Side-chain choices in a minibinder against a DUF2849 protein

The starting design is a 63-residue minibinder that lays two helices against its target, a DUF2849 domain-containing protein from Paracoccaceae.

Target sequence: MSDPVYKIVTANALTSGDVVYLTGSDDWSPEIVEAEFIDDAEHAESRLVAAQRQTHLVVGPYLADVTITANGPVPVTRREALRASGPSIAFGAESASRPTAIAAE

Starting design: PSLKETILSITVSVFLDLNKMFDFAEELQAKGKDPKLVEELFVNVARLSFEFFKVYLIMNKLQ

The two are predicted to dock like this:
């Protein structure tokens, strides 16, 4: 057993189609490093329920798992690693969100 | 329905189906299916998602 696992709320923004993450400030960011990292299951579910009510801002909100490293959050699943590493705004952008390559390279 | 409503309806439907494809890839992974093909599936579903993003941006600008 290694690093603790946190929950984040992720979805796709209806305005841009971007992969986005619910922040602690109740807004949505394309940067996984800005996500609210939740260590309490009841709080995570409450945040998910809140996100599910925002049907005009996001589509398909769900809880995902990350671990926190010195280089930032690292998604646990391949799905979320790919979603986080993609060209969220422009394909091939150098300043894309924190790469998941730590695990995949 | 308005153009905005149509675009939103298409967008919701597409993203839900993309998530179903990811769910299916995870199911196949859990069942121990051929890991090379499962990885190809993950990567190509992710690529589909990003390509739809490009289509979505165009549709969104046309309203």
């Amino acid at each position: 057993m290694s690093d603790p696992v946190y929950k984040i709320v992720t979805a796709n923004a209806l305005t841009s189609g971007d992969v986005v993450y619910l922040t602690g400030s109740d807004d949505w960011s394309p940067e996984i490093v800005e996500a609210e990292f939740i260590d309490d299951a009841e709080h995570a579910e409450s945040r998910l329920v809140a996100a599910q009510r925002q049907t005009h801002l996001v589509v398909g909100p769900y809880l995902a798992d990350v671990t926190i490293t010195a280089n930032g959050p690292v998604p646990v699943t391949r799905r979320e690693a790919l979603r986080a590493s993609g060209p969220s705004i422009a394909f091939g952008a150098e300043s894309a969100s924190r790469p998941t390559a730590i695990a995949a390279e | 329905p308005s153009l905005k409503e149509t675009i939103l309806s298409i967008t919701v439907s597409v993203f839900l189906d993309l998530n179903k494809m990811f769910d299916f890839a995870e199911e196949l992974q859990a069942k121990g299916k051929d890991p090379k093909l499962v990885e190809e599936l993950f990567v190509n579903v992710a690529r589909l998602s990003f390509e739809f993003f490009k289509v979505y941006l165009i549709m969104n600008k046309l309203q």

Every structure and every effect on binding described here comes from computation, not from experiment.

The binder's first helix sets Leu8, Val12 and Phe15 against a patch formed by target Asn12, Leu14 and Val59. Further along, binder Phe22 rests on target Arg79, with which binder Asp23 and Glu26 form salt bridges. On the second helix, Glu39 pairs with target Arg78, Phe42 lies against both arginines, Ala46 meets target Leu82, and Phe50 covers target Gly86 and Pro87. Binder Phe53 and Tyr56 reach the target segment from Leu14 to Gly17. Each edit is made in the binder, on the best design so far, called the template.

Trial 1. The edit p.Leu57Lys replaces a second-helix leucine that only grazes target Ser16. With this change, affinity is predicted to stay about where it is, and the template stands. Lysine grazes the same serine, while binder Phe50 loses contact with target Pro87. Position 57 probably lies far enough toward the rim for a charge to remain in water.

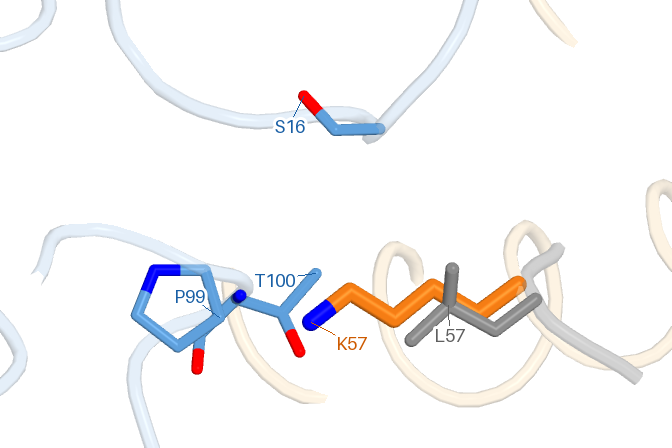
The p.Leu57Lys site, with the old side chain gray, the new one orange, and target Ser16, Pro99 and Thr100 blue. In every panel, a dashed line is a polar contact in that particular model; the text counts only contacts that most of the models share.

Trial 2. On the first helix, p.Phe22Trp enlarges a ring that rests on target Arg79. Grafting it onto the template leaves the predicted grip essentially unchanged, so it is not kept. Tryptophan reaches target Leu82 and Arg83 as well, and binder Asn19 gains a hydrogen bond to target Arg79. There seems to be room for a larger ring, but little reward for filling it.

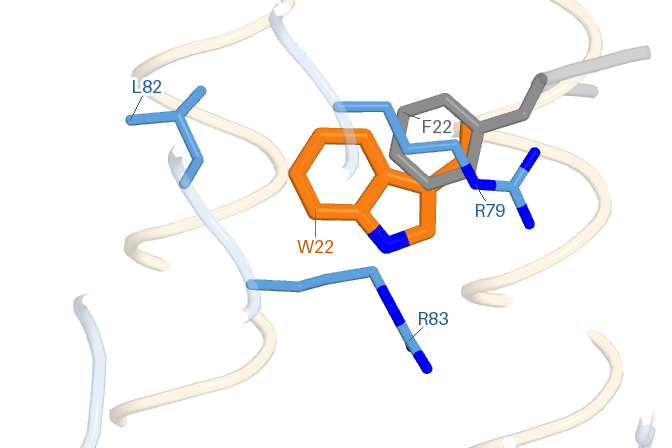
The edit p.Phe22Trp beside target Arg79, Leu82 and Arg83.

Trial 3. In p.Glu39Trp, an aromatic ring replaces the second-helix acid that pairs with target Arg78. The variant's predicted binding falls far below the template's, and Glu39 stays. No reliable bound arrangement emerges, so new contacts cannot be assigned. The lost salt bridge, the added bulk or both could be responsible.

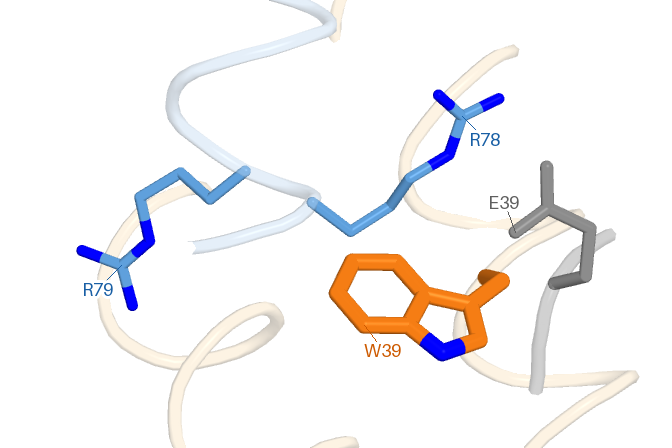
The p.Glu39Trp variant laid onto the template's pose, with target Arg78 and Arg79.

Trial 4. The edit p.Glu26Tyr removes one of the two first-helix acids bridging to target Arg79. In this event, affinity is expected to drop sharply, and the edit is set aside. The variant cannot be placed on the target with confidence. Tyrosine can stack against arginine, but here that apparently cannot replace a negative charge.

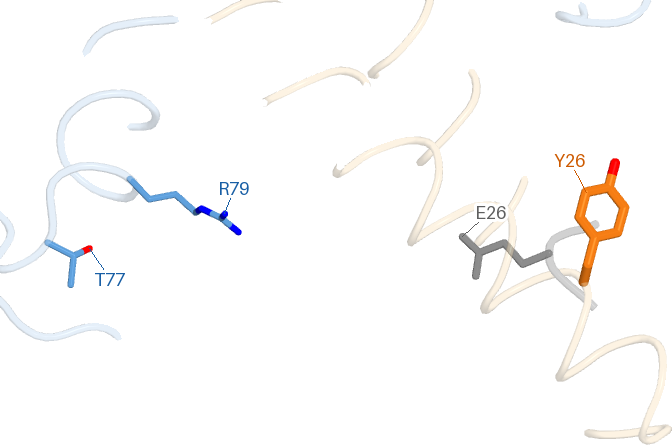
The edit p.Glu26Tyr near target Thr77 and Arg79.

Trial 5. Late in the second helix, p.Tyr56Val removes a tyrosine that lies against target Leu14 and Gly17 and hydrogen-bonds to the backbone of that leucine. Grafting it in improves the predicted grip, and the variant becomes the template. Valine merely brushes target Leu14, so the contacts do not explain the gain. Perhaps the large ring fits awkwardly against this loop.

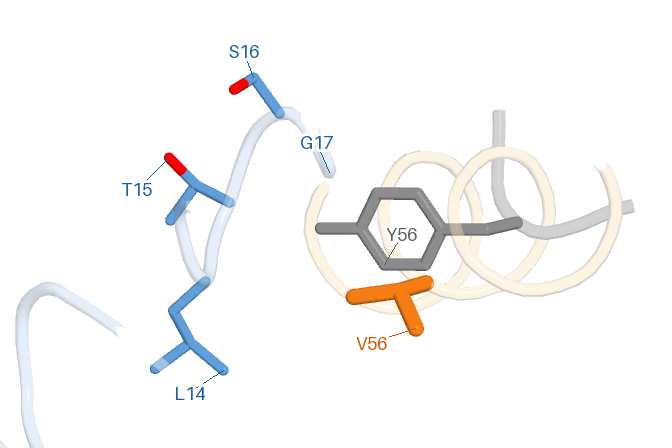
The edit p.Tyr56Val against target Leu14, Thr15, Ser16 and Gly17.

Trial 6. The edit p.Ala46Tyr puts a large ring where a second-helix methyl group meets target Leu82. This variant underperforms the template in modelled binding and is dropped. Tyrosine touches target Leu82, Arg83 and Ser88, but the binder shifts: its Leu8, Phe15 and Phe50 part from target Leu14, Val59 and Gly86, respectively. The ring probably acts as a wedge where alanine allows a close approach.

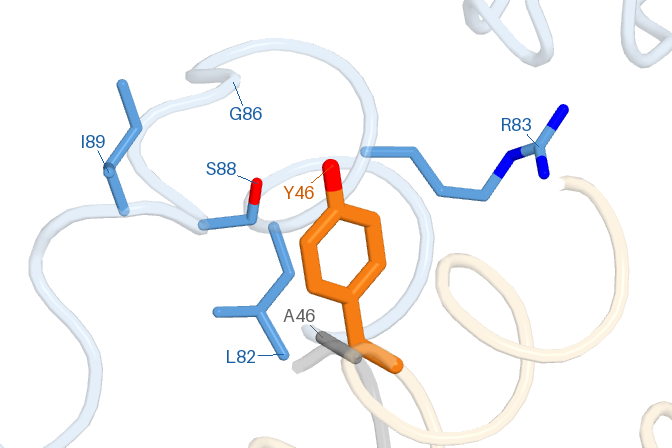
The edit p.Ala46Tyr among target Leu82, Arg83, Gly86, Ser88 and Ile89.

Trial 7. With p.Glu26Gln, the acid paired with target Arg79 becomes a neutral amide of nearly the same shape. Affinity is predicted to decrease greatly, so Glu26 remains. No trustworthy placement on the target is found. Since glutamine and tyrosine both fare so poorly, the charge is the likely requirement at this position.

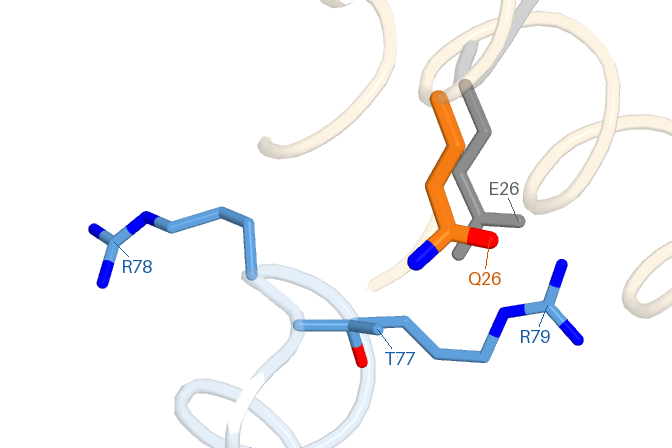
The p.Glu26Gln variant laid onto the template's pose, with target Thr77, Arg78 and Arg79.

Trial 8. The edit p.Phe42Asp swaps a second-helix ring, which in this template leans on target Arg78, for a short acid. Introducing it greatly loosens the computed grip, and it is discarded. The bound arrangement is uncertain. Although an acid might seem suited to nearby arginines, this site probably needs a broad nonpolar surface, and aspartate is costly to remove from water.

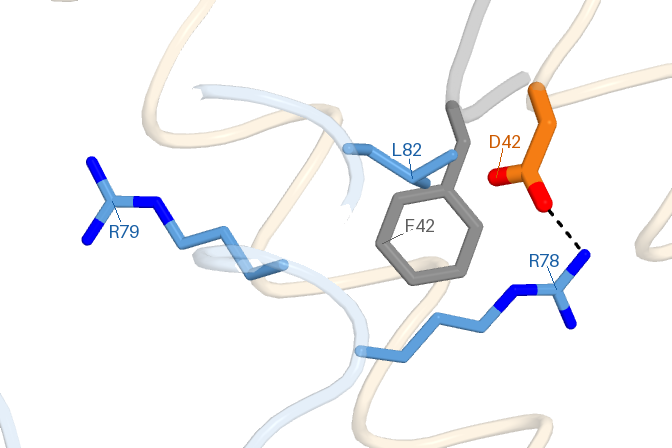
The edit p.Phe42Asp beside target Arg78, Arg79 and Leu82.

Trial 9. On the first helix, p.Asn19Leu replaces an amide in only faint contact with target Tyr62 and Arg79. The variant's predicted binding trails the template's by a wide margin, and Asn19 is retained. No dependable complex is obtained, and the sparse original contacts do not account for so large a loss. A purely nonpolar group may be unwelcome beside the charged end of the arginine.

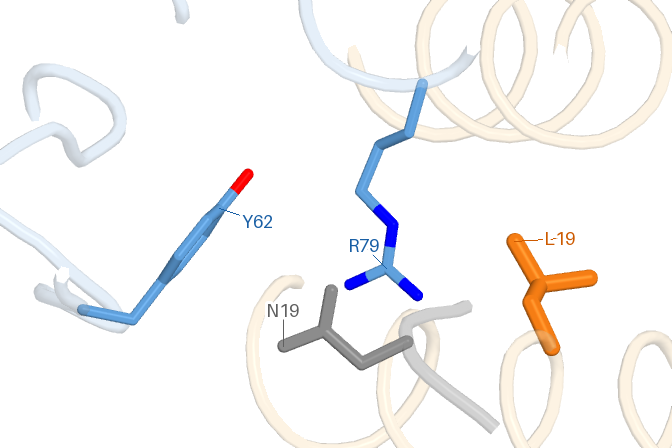
The p.Asn19Leu variant laid onto the template's pose, with target Tyr62 and Arg79.

Trial 10. The edit p.Phe50Val shrinks a second-helix residue that now spans target Arg83, Gly86, Pro87 and Ile89. With this substitution, affinity is expected to decrease, so the ring stays. Valine reaches only target Pro87, which suggests that it is too small to cover this stretch of helix and loop.

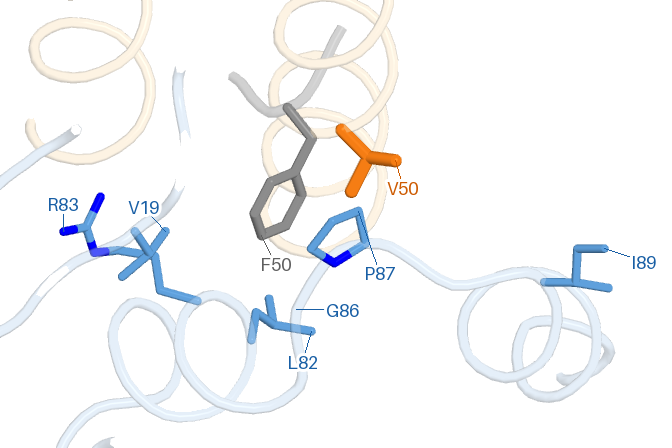
The edit p.Phe50Val with target residues including Arg83, Gly86, Pro87 and Ile89.

Trial 11. Early in the first helix, p.Leu8Asp puts an acid in place of a leucine touching target Leu14. Grafting it onto the template greatly improves the predicted grip, and it is carried forward with Val56. Aspartate still touches target Leu14. Elsewhere, binder Asn19 gains a backbone hydrogen bond with target Arg79, binder Phe22 meets target Arg83, and binder Val56 meets target Thr15. The acid forms no salt bridge, so the benefit may come indirectly, from better seating of the whole binder.

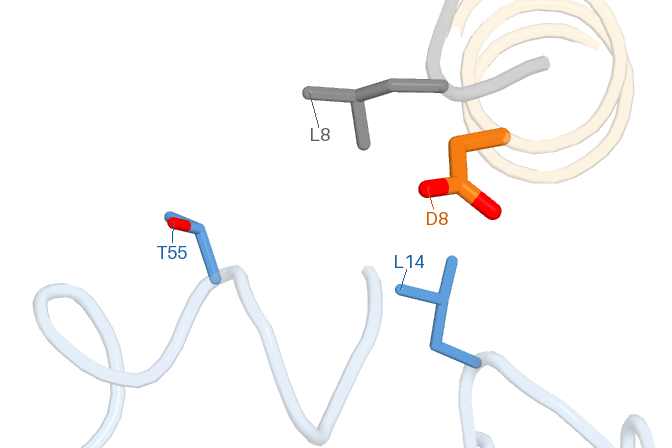
The edit p.Leu8Asp near target Leu14 and Thr55.

Trial 12. In p.Phe50Leu, leucine replaces the ring that currently covers target Arg83, Gly86, Pro87 and Phe91. The variant's modelled binding is far poorer than the template's, and it is not adopted. Like valine, leucine keeps only target Pro87. Hydrophobic character alone seems insufficient here, and the reach and flat face of the ring probably matter.

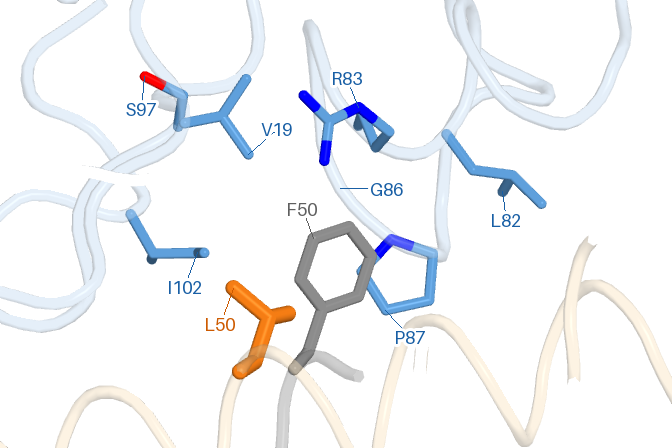
The edit p.Phe50Leu with target residues including Leu82, Arg83, Gly86 and Pro87.

Trial 13. The edit p.Phe53Gln exchanges a second-helix ring lying on target Gly17 and Asp18 for an amide. Affinity is predicted to increase, and Gln53 joins the template. Glutamine stays against target Gly17 and hydrogen-bonds to its backbone, although the backbone hydrogen bond between binder Asn19 and target Arg79 disappears. An amide likely suits this spot because it can satisfy a backbone polar group that a phenyl ring only covers.

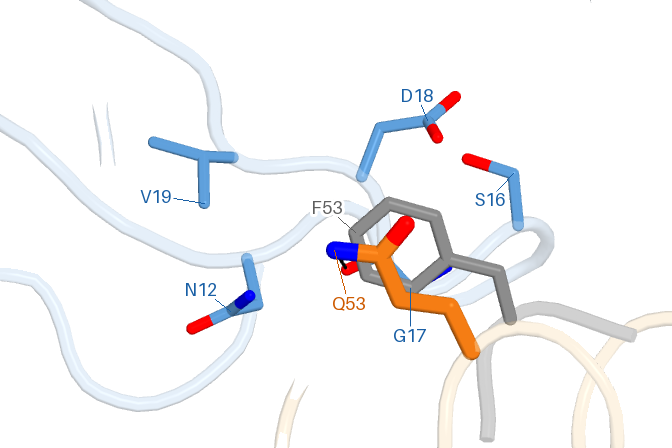
The edit p.Phe53Gln beside target Asn12, Ser16, Gly17, Asp18 and Val19.

Trial 14. With p.Asn19Tyr, a phenol replaces the amide that now skims target Gly60, Tyr62 and Arg79. Adding it leaves the computed grip much as it was, and the template keeps asparagine. Tyrosine hydrogen-bonds to target Asn12 and to the backbone of target Asn12 and Val59, and rests on target Gly60 and Tyr62. These contacts bring no net gain, but the contrast with leucine, tried on an earlier template, suggests that position 19 needs a polar group.

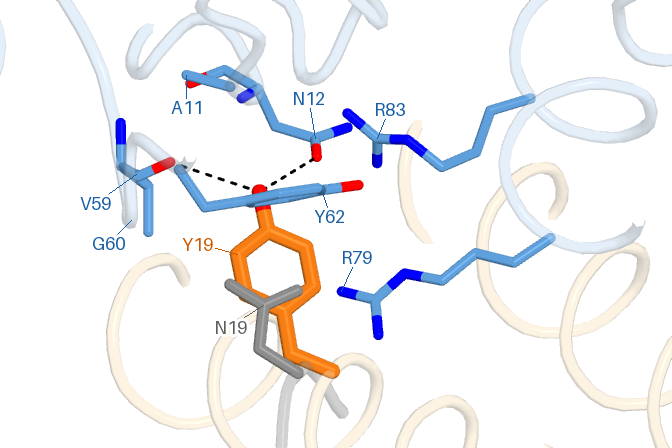
The edit p.Asn19Tyr with target residues including Asn12, Val59, Gly60 and Tyr62.

Trial 15. The edit p.Asp23Trp removes the first-helix acid that shares target Arg79 with binder Glu26. This variant underperforms the template in predicted binding, so Asp23 stays. Tryptophan settles against target Tyr62, which apparently does not repay the lost salt bridge.

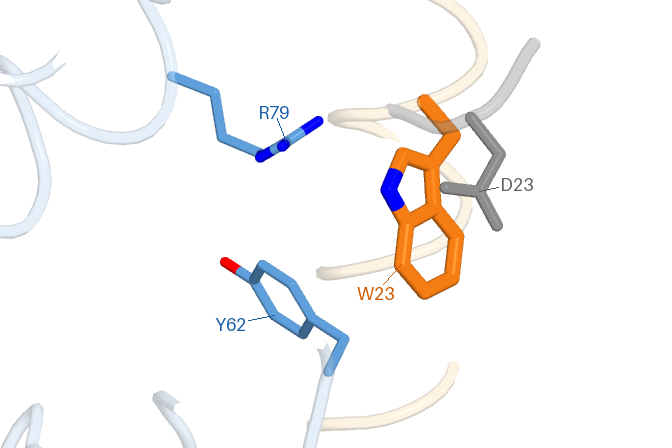
The edit p.Asp23Trp near target Tyr62 and Arg79.

Trial 16. In p.Leu57Thr, a small polar residue replaces the leucine, which by now rests against target Ser16. Affinity is expected to stay roughly level, and the template is unchanged. Threonine makes only glancing contact with that serine. Taken with the lysine result, this implies that side chain 57 contributes little.

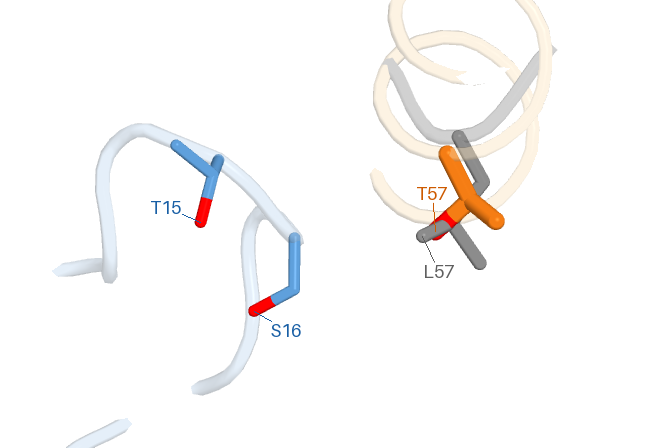
The edit p.Leu57Thr beside target Thr15 and Ser16.

Trial 17. The edit p.Phe15Leu trims a first-helix residue touching target Asn12, Gly17 and Val59. Grafting it in makes little difference to the predicted grip, and it is not carried forward. Leucine keeps the same partners, while binder Leu16, Phe42 and Gln53 gain contacts with target Val59, Leu82 and Asp18, respectively. Nonpolar bulk seems sufficient here, with or without a ring.

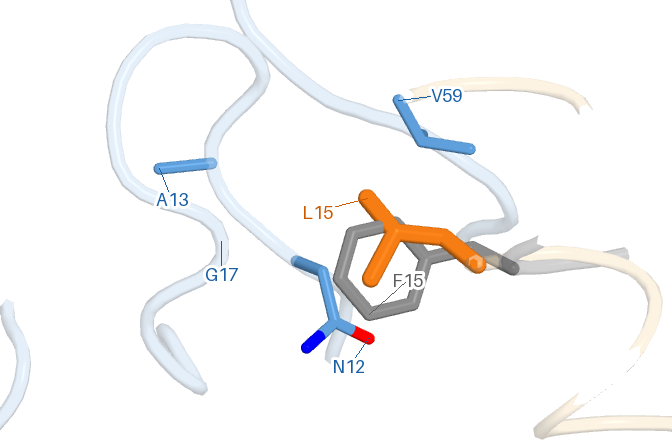
The edit p.Phe15Leu among target Asn12, Ala13, Gly17 and Val59.

Trial 18. With p.Val56Gln, a longer polar side chain replaces the valine now resting on target Ser16. The variant's predicted binding parallels the template's, and valine stays. Glutamine hydrogen-bonds to the backbone of target Leu14, Thr15 and Gly17, and binder Gln53 adds bonds to target Asp18 and the backbone of target Ser16. However, binder Phe50 loses target Arg83 and binder Leu57 loses target Ser16. Those losses, and the cost of taking polar groups out of water, may cancel the new bonds.

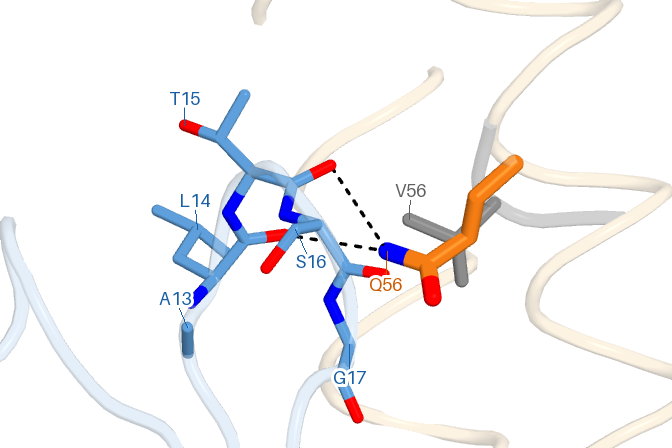
The edit p.Val56Gln against target Ala13, Leu14, Thr15, Ser16 and Gly17.

The highest-ranked design in the series is p.Leu8Asp/p.Phe53Gln/p.Tyr56Val. Its interface is modelled with confidence, and its predicted binding is far better than that of the starting design.

Final design: PSLKETIDSITVSVFLDLNKMFDFAEELQAKGKDPKLVEELFVNVARLSFEFQKVVLIMNKLQ

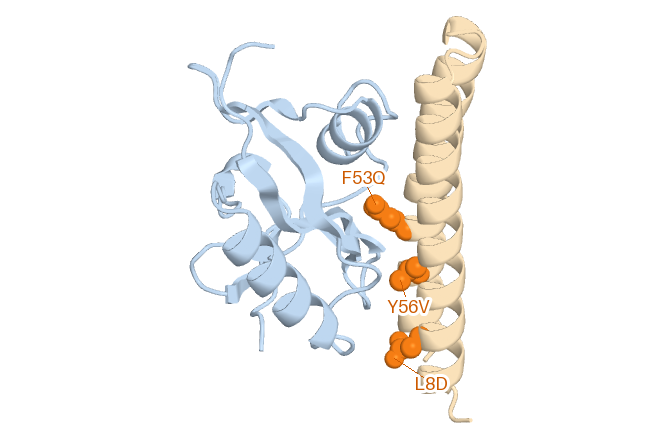
The whole final complex, with the target pale blue, the binder pale orange, and the side chains changed by p.Leu8Asp/p.Phe53Gln/p.Tyr56Val as orange spheres.

The predictions favor a binder that meets target Arg78 and Arg79 with both acids and rings. Binder Glu26 and Glu39 appear especially important, with Asp23 in support, and even a neutral amide is a poor substitute at position 26. Binder Phe42 is strongly preferred to aspartate, and Phe50 to smaller aliphatic residues. Position 22 accepts phenylalanine or tryptophan, while position 46 is better left small.

Around the target segment from Leu14 to Gly17, the predictions favor smaller or more polar side chains: aspartate at binder position 8, glutamine at 53, and valine or glutamine in place of tyrosine at 56. Binder position 15 takes phenylalanine or leucine, position 19 takes asparagine or tyrosine but not leucine, and position 57 is permissive. The changes to avoid are removing the acids that pair with the arginines, giving up the rings at 42 and 50, and crowding position 46. Extra contacts alone are a weak guide, since several variants gain them with no improvement in predicted binding.